User: The target is the antitoxin HigA from Nostocales, possibly a single domain of it, and the binder is a 64-residue minibinder.

Target sequence: MQNMTNKIGNKTLGTPKTYLELITAFPPRKITSEEELAITQNIIDSLLDQENLTTDERDYLHLLGLVVSEYEEENYPVADIYGVELLKVLMTELNLQPKDLMPIFADETIISDILSGEQPLTIEQIEKLSNFFHVSPSVFLKNV

Starting design: MSLELYKALKRIFKSYGDDRFIFRARIYYRFEEKLKDLSEEEKEKYIEKIDPEFYKFLKKFKEK

This is the structural model for those sequences.
Amino acid sequence: MQNMTNKIGNKTLGTPKTYLELITAFPPRKITSEEELAITQNIIDSLLDQENLTTDERDYLHLLGLVVSEYEEENYPVADIYGVELLKVLMTELNLQPKDLMPIFADETIISDILSGEQPLTIEQIEKLSNFFHVSPSVFLKNV
Amino acid sequence: MSLELYKALKRIFKSYGDDRFIFRARIYYRFEEKLKDLSEEEKEKYIEKIDPEFYKFLKKFKEK
């Protein structure tokens, strides 16, 4: 398997490999062990280190990503996020301050109380947030 | 991509029933360690190089 990593990392020696050549050199399979995960991840890392990727290389990278994702969802699930915690992440990632949410909330005191957990989001506020962020209102509700 | 952004995108894409970007978001969450010292501009160029479709989505998402 380490030789496989060298083959992919050796793109500077000639023409890029086609999708079929990539599949043949390392056929992706369902990952069932940490060892298989590590081998697959090393191949992903080698592709990500390349300066440029062809369409075939991107397609192969994404195929490897699918099998890794399946394994990681089964073995390292990530906790769900919704409601006010989701709102906080959206504000951080979009560089929004409480003042930017004034069109949704009556004033900054209400915004502060919602972000601190002092009061819950109302259905009206959820609808306004969903419109503002272009997301389904359901993301702000606990899963049923 | 950060863990928190990955969680947010996963929640959003599941609400649409759109699994294609969940797998892509997970790939980019996984290489955060590789990219952690890069500027936001450099990270965006890296994503654009390897997945132009996901880059276009992320750029629209961040235009708020």

How does this design sit on HigA?

Model: Its first helix lies along the target's stretch from Val78 to Glu93, with binder Lys10 and Arg11 forming salt bridges to target Glu73 and Asp80. Its second helix meets target Gly65, Leu66, Ser69 and Glu72, then reaches Leu48 and Asp49. Near the binder's C-terminus, Phe61 rests against target Leu90 and Leu94.

All structures and outcomes here come from computation, not experiment. Each variant carries a binder mutation and is compared with the baseline, the best design so far.

User: What does p.Tyr16Ser do?

Model: Predicted binding is essentially unchanged, so the baseline stays. Tyr16, in the first helix, hydrogen-bonds to the backbone of target His134, whereas serine makes no lasting contact. That bond appears dispensable.

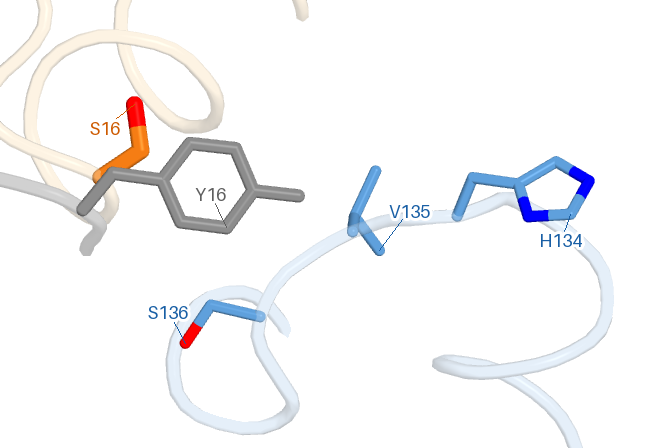
The p.Tyr16Ser site beside target His134, Val135 and Ser136, with the old side chain in gray, the new one in orange and target residues in blue. These views use one predicted model apiece and draw its polar contacts as dashes; the description keeps to bonds found in a majority of the models.

User: And p.Arg26Pro, in the second helix?

Model: It is predicted to impair binding and is dropped. Arg26 lies against target Ser69 and forms salt bridges with Glu72 and Glu73; proline only grazes Ser69 and Glu72. Lacking a backbone NH, proline probably also strains the helix.

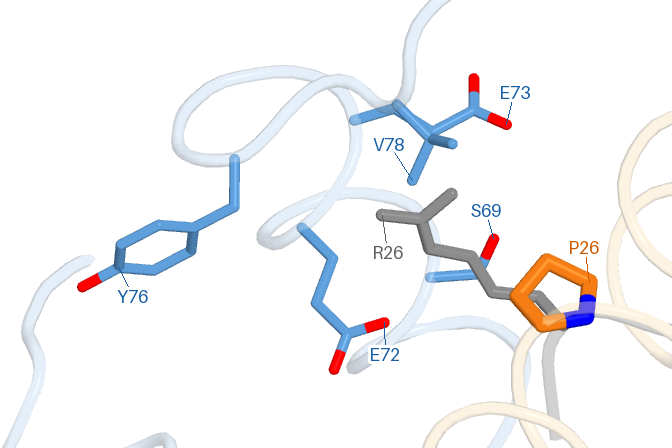
p.Arg26Pro with target Ser69, Glu72 and Glu73.

User: What about p.Phe23Ile?

Model: This variant ranks higher and becomes the baseline. Phe23 contacts target Leu66 and Ser69, while isoleucine sits against Gly65 and Leu66. Glycine leaves a shallow spot on the target helix, which a compact, branched hydrophobic group may fit better than a ring.

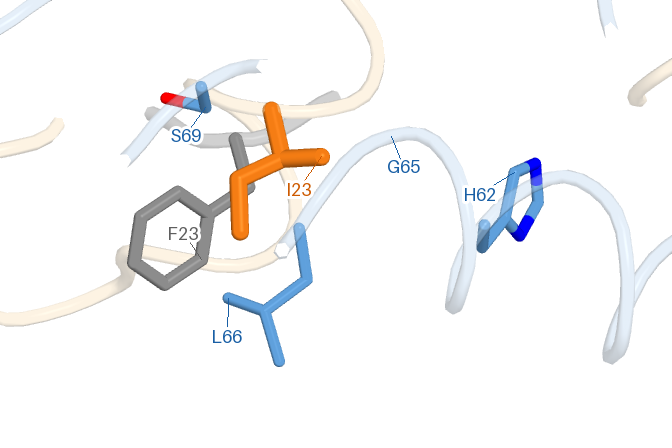
p.Phe23Ile with target Gly65, Leu66 and Ser69.

User: How does p.Arg26His compare?

Model: It ranks about level and is not adopted. Histidine gives up the salt bridges but still lies against target Ser69 and Glu72, and hydrogen-bonds to Glu72. Unlike proline, it retains packing and a polar link, which may be enough.

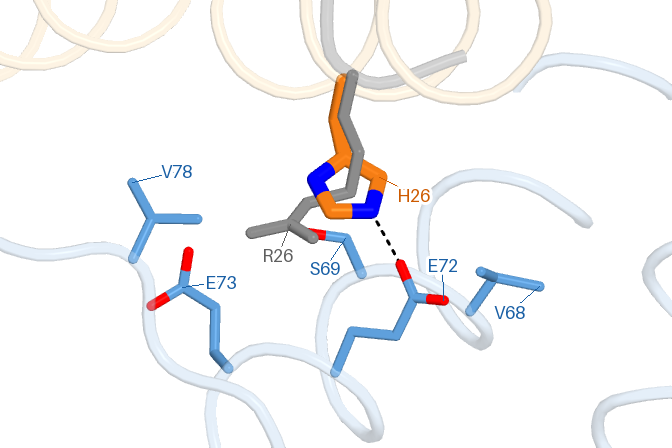
p.Arg26His with target Ser69, Glu72 and Glu73.

User: What happens with p.Ile23Gln?

Model: Predicted binding is reduced, so Ile23 stays. Glutamine reaches target Leu66 but loses Gly65, and its amide finds no hydrogen-bond partner on the target. That suggests a preference for nonpolar side chains here.

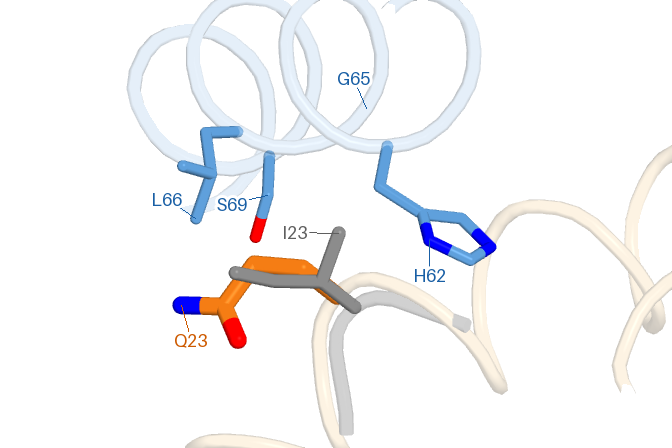
p.Ile23Gln with target Gly65 and Leu66.

User: And p.Lys10Glu, in the first helix?

Model: It scores far below the baseline and is discarded. Lys10 pairs with target Glu73, and with glutamate the complex has no reliably predicted arrangement. Replacing attraction with repulsion beside this acidic surface is the likely cause.

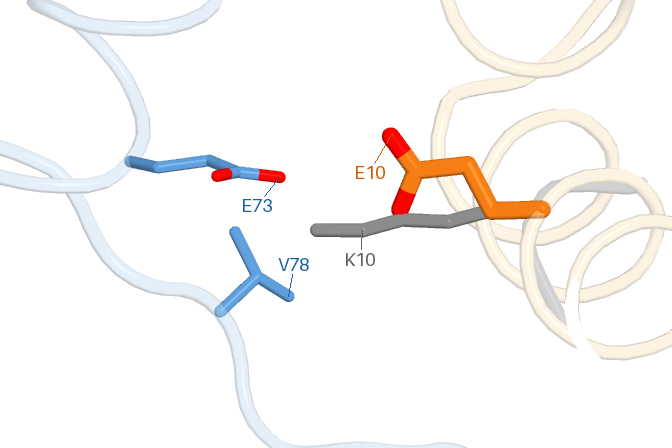
p.Lys10Glu with target Glu73 and Val78.

User: What does p.Arg30Gln do?

Model: It is predicted to destabilize the complex, so Arg30 remains. Its salt bridge from the second helix to target Glu72 becomes a neutral hydrogen bond. Charge seems to matter more here than at position 26, although contacts also shift elsewhere.

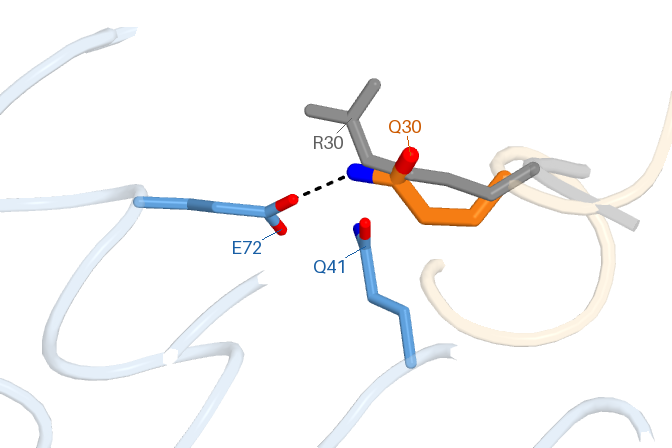
p.Arg30Gln with target Gln41 and Glu72.

User: How about its neighbor, with p.Phe31Tyr?

Model: Predicted binding is improved, and Tyr31 joins Ile23 in the baseline. The ring still lies against target Asp45 and Leu48, and the residue now hydrogen-bonds to the Asp49 side chain and the backbone of Leu48 and Asp49. The added hydroxyl seems to suit a site where nonpolar surface borders polar groups.

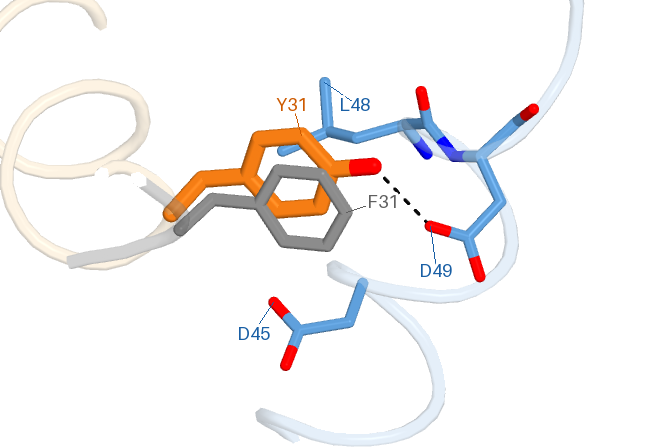
p.Phe31Tyr with target Asp45, Leu48 and Asp49.

User: What about p.Lys10Arg?

Model: It ranks lower, and lysine is kept. Arginine preserves the salt bridge to target Glu73, so the local contacts do not explain the drop. Farther away, binder Tyr31 loses its bond to the target's Leu48 backbone. Positive charge alone does not appear sufficient at position 10.

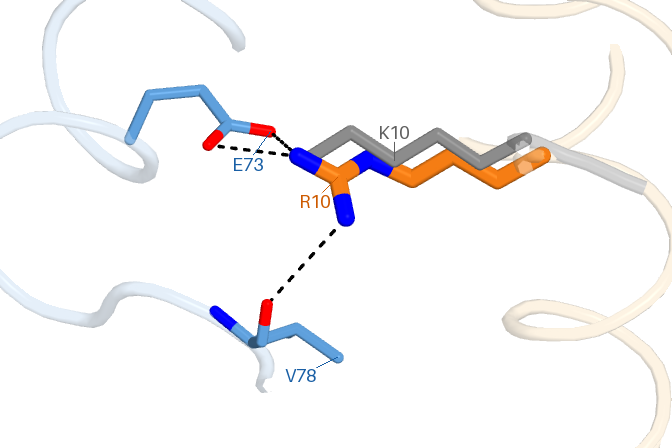
p.Lys10Arg with target Glu73 and Val78.

User: And p.Phe61Glu, in the fourth helix?

Model: This is predicted to impair binding severely and is set aside. Phe61 rests on target Leu90, whereas glutamate merely brushes Leu94, Phe133 and His134. A carboxylate is probably costly in such hydrophobic surroundings. The distant salt bridge between binder Lys34 and target Asp49 also disappears.

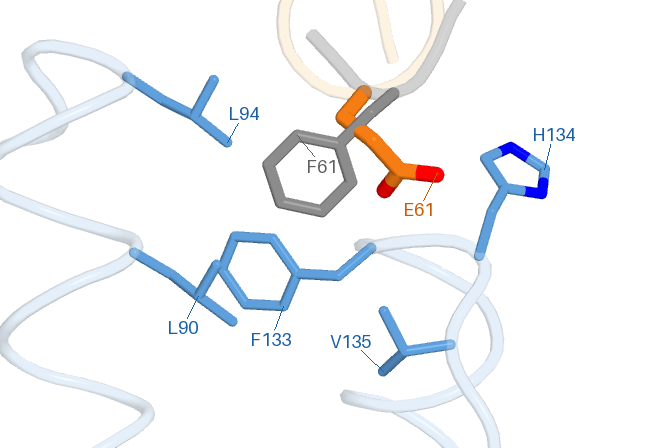
p.Phe61Glu with target Leu90, Leu94, Phe133 and His134.

User: What does p.Leu5Phe change?

Model: Predicted binding stays about the same, and Leu5 is retained. Either side chain leans on target Glu93 from the start of the first helix, so the larger ring finds no new partner.

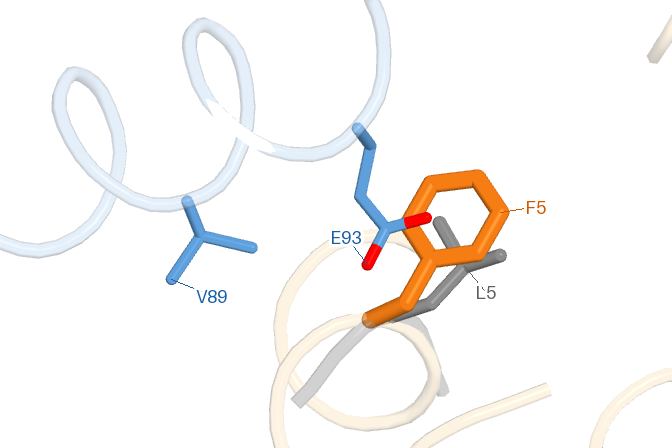
p.Leu5Phe with target Val89 and Glu93.

User: How does p.Asp51Gln fare?

Model: It ranks much lower and is not kept. In this baseline Asp51 only skims target Arg58, and glutamine has no persistent contact, which hardly explains so large a drop. However, neighboring binder Ile50 loses its hold on target Asn52, Leu53 and Arg58. Asp51 sits in the loop just before the fourth helix, and aspartate often caps helices, so it may shape this region.

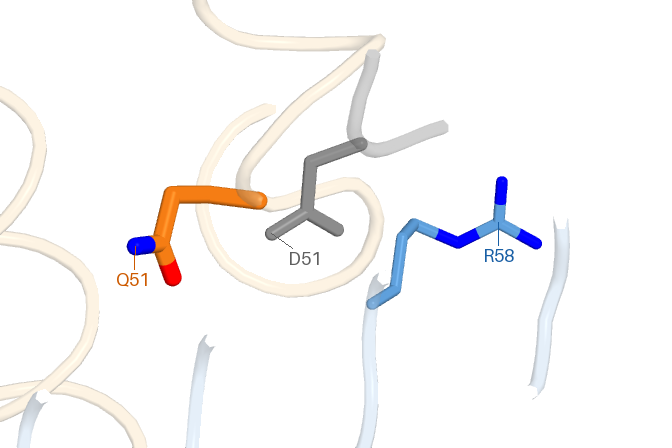
p.Asp51Gln with target Arg58.

User: What about p.Arg11Tyr?

Model: It scores below the baseline, so Arg11 stays. Arginine forms a salt bridge with target Asp80, lies against Ile81, Tyr82 and Val139, and hydrogen-bonds to the backbone of Ser138, Val139 and Leu141. Tyrosine keeps the packing without those polar links. Its rigid, bulky ring may fit the site poorly.

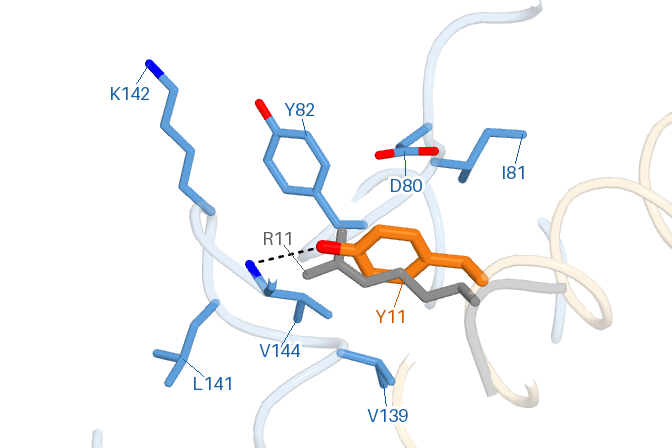
p.Arg11Tyr with target Asp80, Ile81, Tyr82 and Val139.

User: And p.Arg11Gln?

Model: Predicted binding is about unchanged, as is the baseline. Glutamine nestles against target Asp80 and Tyr82 and hydrogen-bonds to both, while binder Lys10 and Lys14 form salt bridges with Asp80. They may compensate, though Lys14 also does this in the tyrosine variant, so side-chain fit probably matters too.

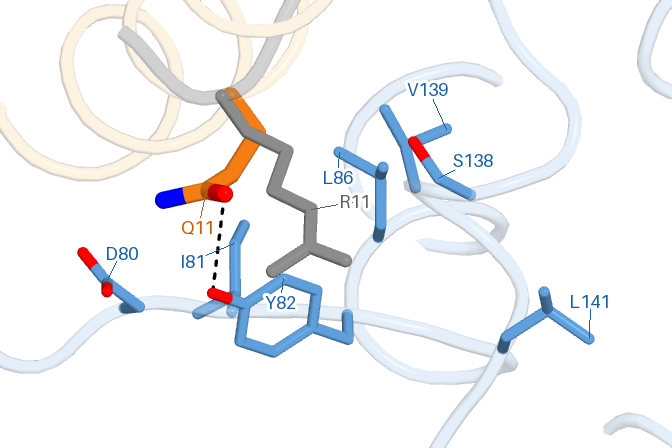
p.Arg11Gln with target Asp80, Ile81 and Tyr82.

User: What does p.Ala8Ser do?

Model: It is predicted to impair binding and is left out. Ala8, in the first helix, sits against target Val89. Serine makes only glancing contact with Ile81, Leu86 and Val89, and binder Arg11 slips off Ile81. A hydroxyl is presumably unwelcome in this nonpolar patch.

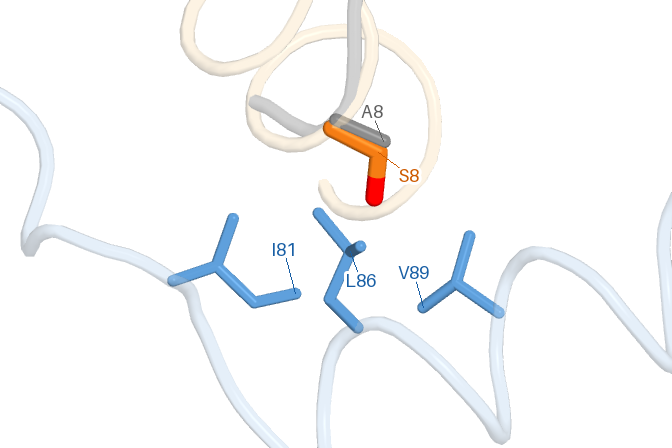
p.Ala8Ser with target Ile81, Leu86 and Val89.

User: How about p.Arg24Ser, in the second helix?

Model: This variant scores above the baseline and replaces it, carrying Ser24 forward. Arg24 has no stable target contact and serine hardly reaches target His62, so direct contacts do not explain the gain. Removing a long side chain may let the binder settle differently. Binder Lys49 gains contacts with target Leu48, Gln50 and Leu53, while binder Tyr31 and Tyr46 lose their bonds to the Leu48 backbone.

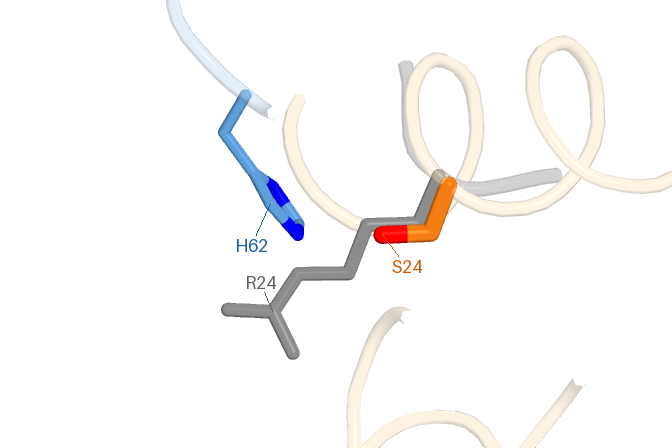
p.Arg24Ser with target His62.

User: And p.Phe13Leu?

Model: It ranks about the same and is not taken up. Neither side chain at this first-helix position keeps contact with the target, which fits the neutral result.

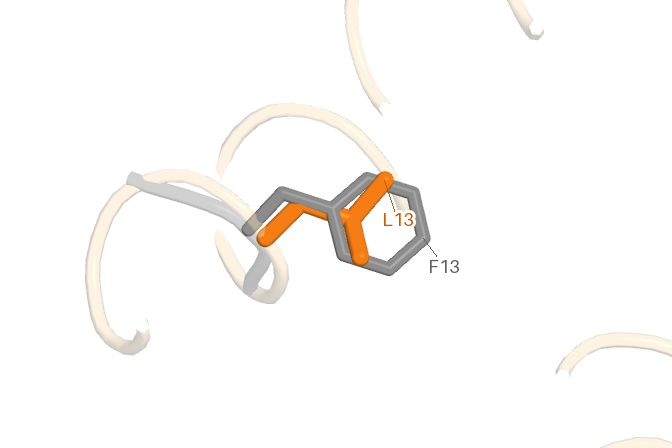
p.Phe13Leu, with no target residue close enough to draw.

User: What happens with p.Arg11Val?

Model: Predicted binding holds roughly steady, and Arg11 remains. Valine loses arginine's salt bridge and hydrogen bonds but still touches target Asp80, Tyr82 and Val139. Binder Lys14 again pairs with Asp80, and binder Tyr16 gains a bond to the target's Ser136 backbone. Arginine's network thus looks replaceable, which points to bulk or shape as tyrosine's problem.

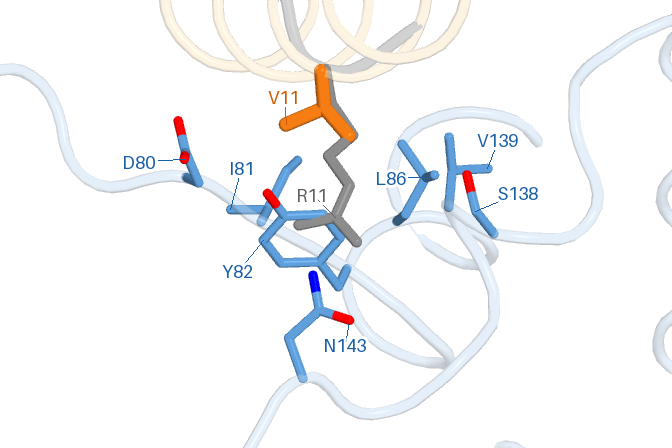
p.Arg11Val with target Asp80, Tyr82 and Val139.

User: What does p.Arg26His do on the current baseline?

Model: It again scores about even and is not adopted. Histidine trades the salt bridges with target Glu72 and Glu73 for a hydrogen bond to Glu72, and lies against Val68, Ser69 and Glu72. Binder Arg30 also gains a bond to target Gln41. Position 26 does not seem to need a full positive charge.

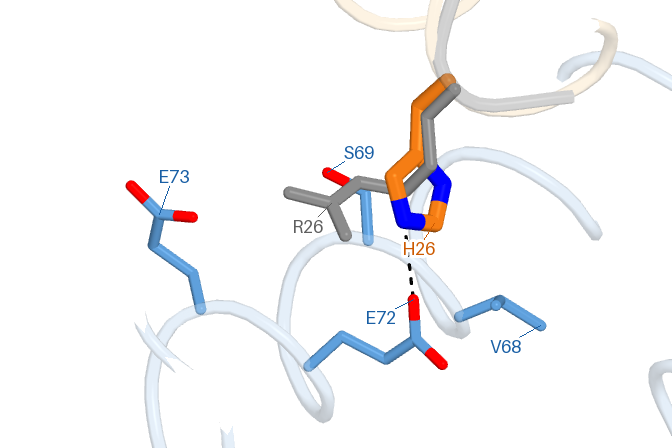
p.Arg26His with target Val68, Ser69, Glu72 and Glu73.

User: Which design is best overall?

Model: The one carrying p.Phe23Ile + p.Arg24Ser + p.Phe31Tyr, all in the second helix. It ranks far above the starting design, and its interface is predicted with confidence.

Final design: MSLELYKALKRIFKSYGDDRFIISARIYYRYEEKLKDLSEEEKEKYIEKIDPEFYKFLKKFKEK

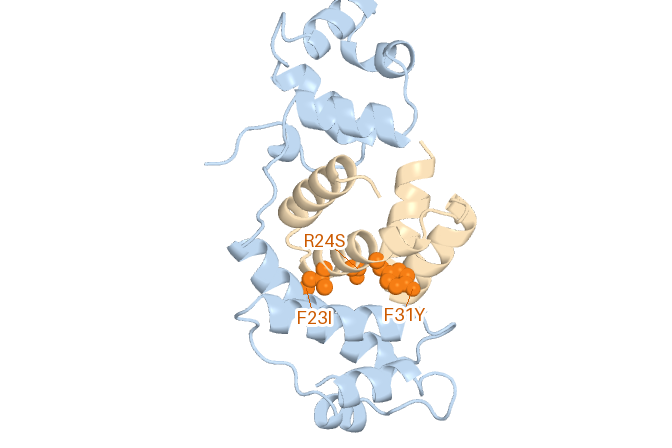
The whole final complex, with the target in pale blue, the binder in pale orange and the side chains that differ from the start as orange spheres.

User: What does this target want from a binder?

Model: The predictions favor positive charge facing the target's acidic pair, with binder Lys10 at Glu73 and Arg30 at Glu72. They favor nonpolar side chains on the hydrophobic patches: Ala8 against target Val89, Ile23 against Gly65 and Leu66, and Phe61 against Leu90 and Leu94. At binder position 31, they prefer tyrosine, which both covers target Leu48 and hydrogen-bonds to Asp49. Binder Ser24 and Asp51 are also favored, probably for indirect reasons.

There is more freedom at binder position 11, which accepts arginine, glutamine or valine, and at 26, which accepts arginine or histidine. Positions 5, 13 and 16 each tolerate the one substitution tried.

The predictions argue most strongly against glutamate at binder positions 10 and 61 and glutamine at 51. They also disfavor polar side chains at 8 and 23, arginine at 10, tyrosine at 11, proline at 26 and glutamine at 30.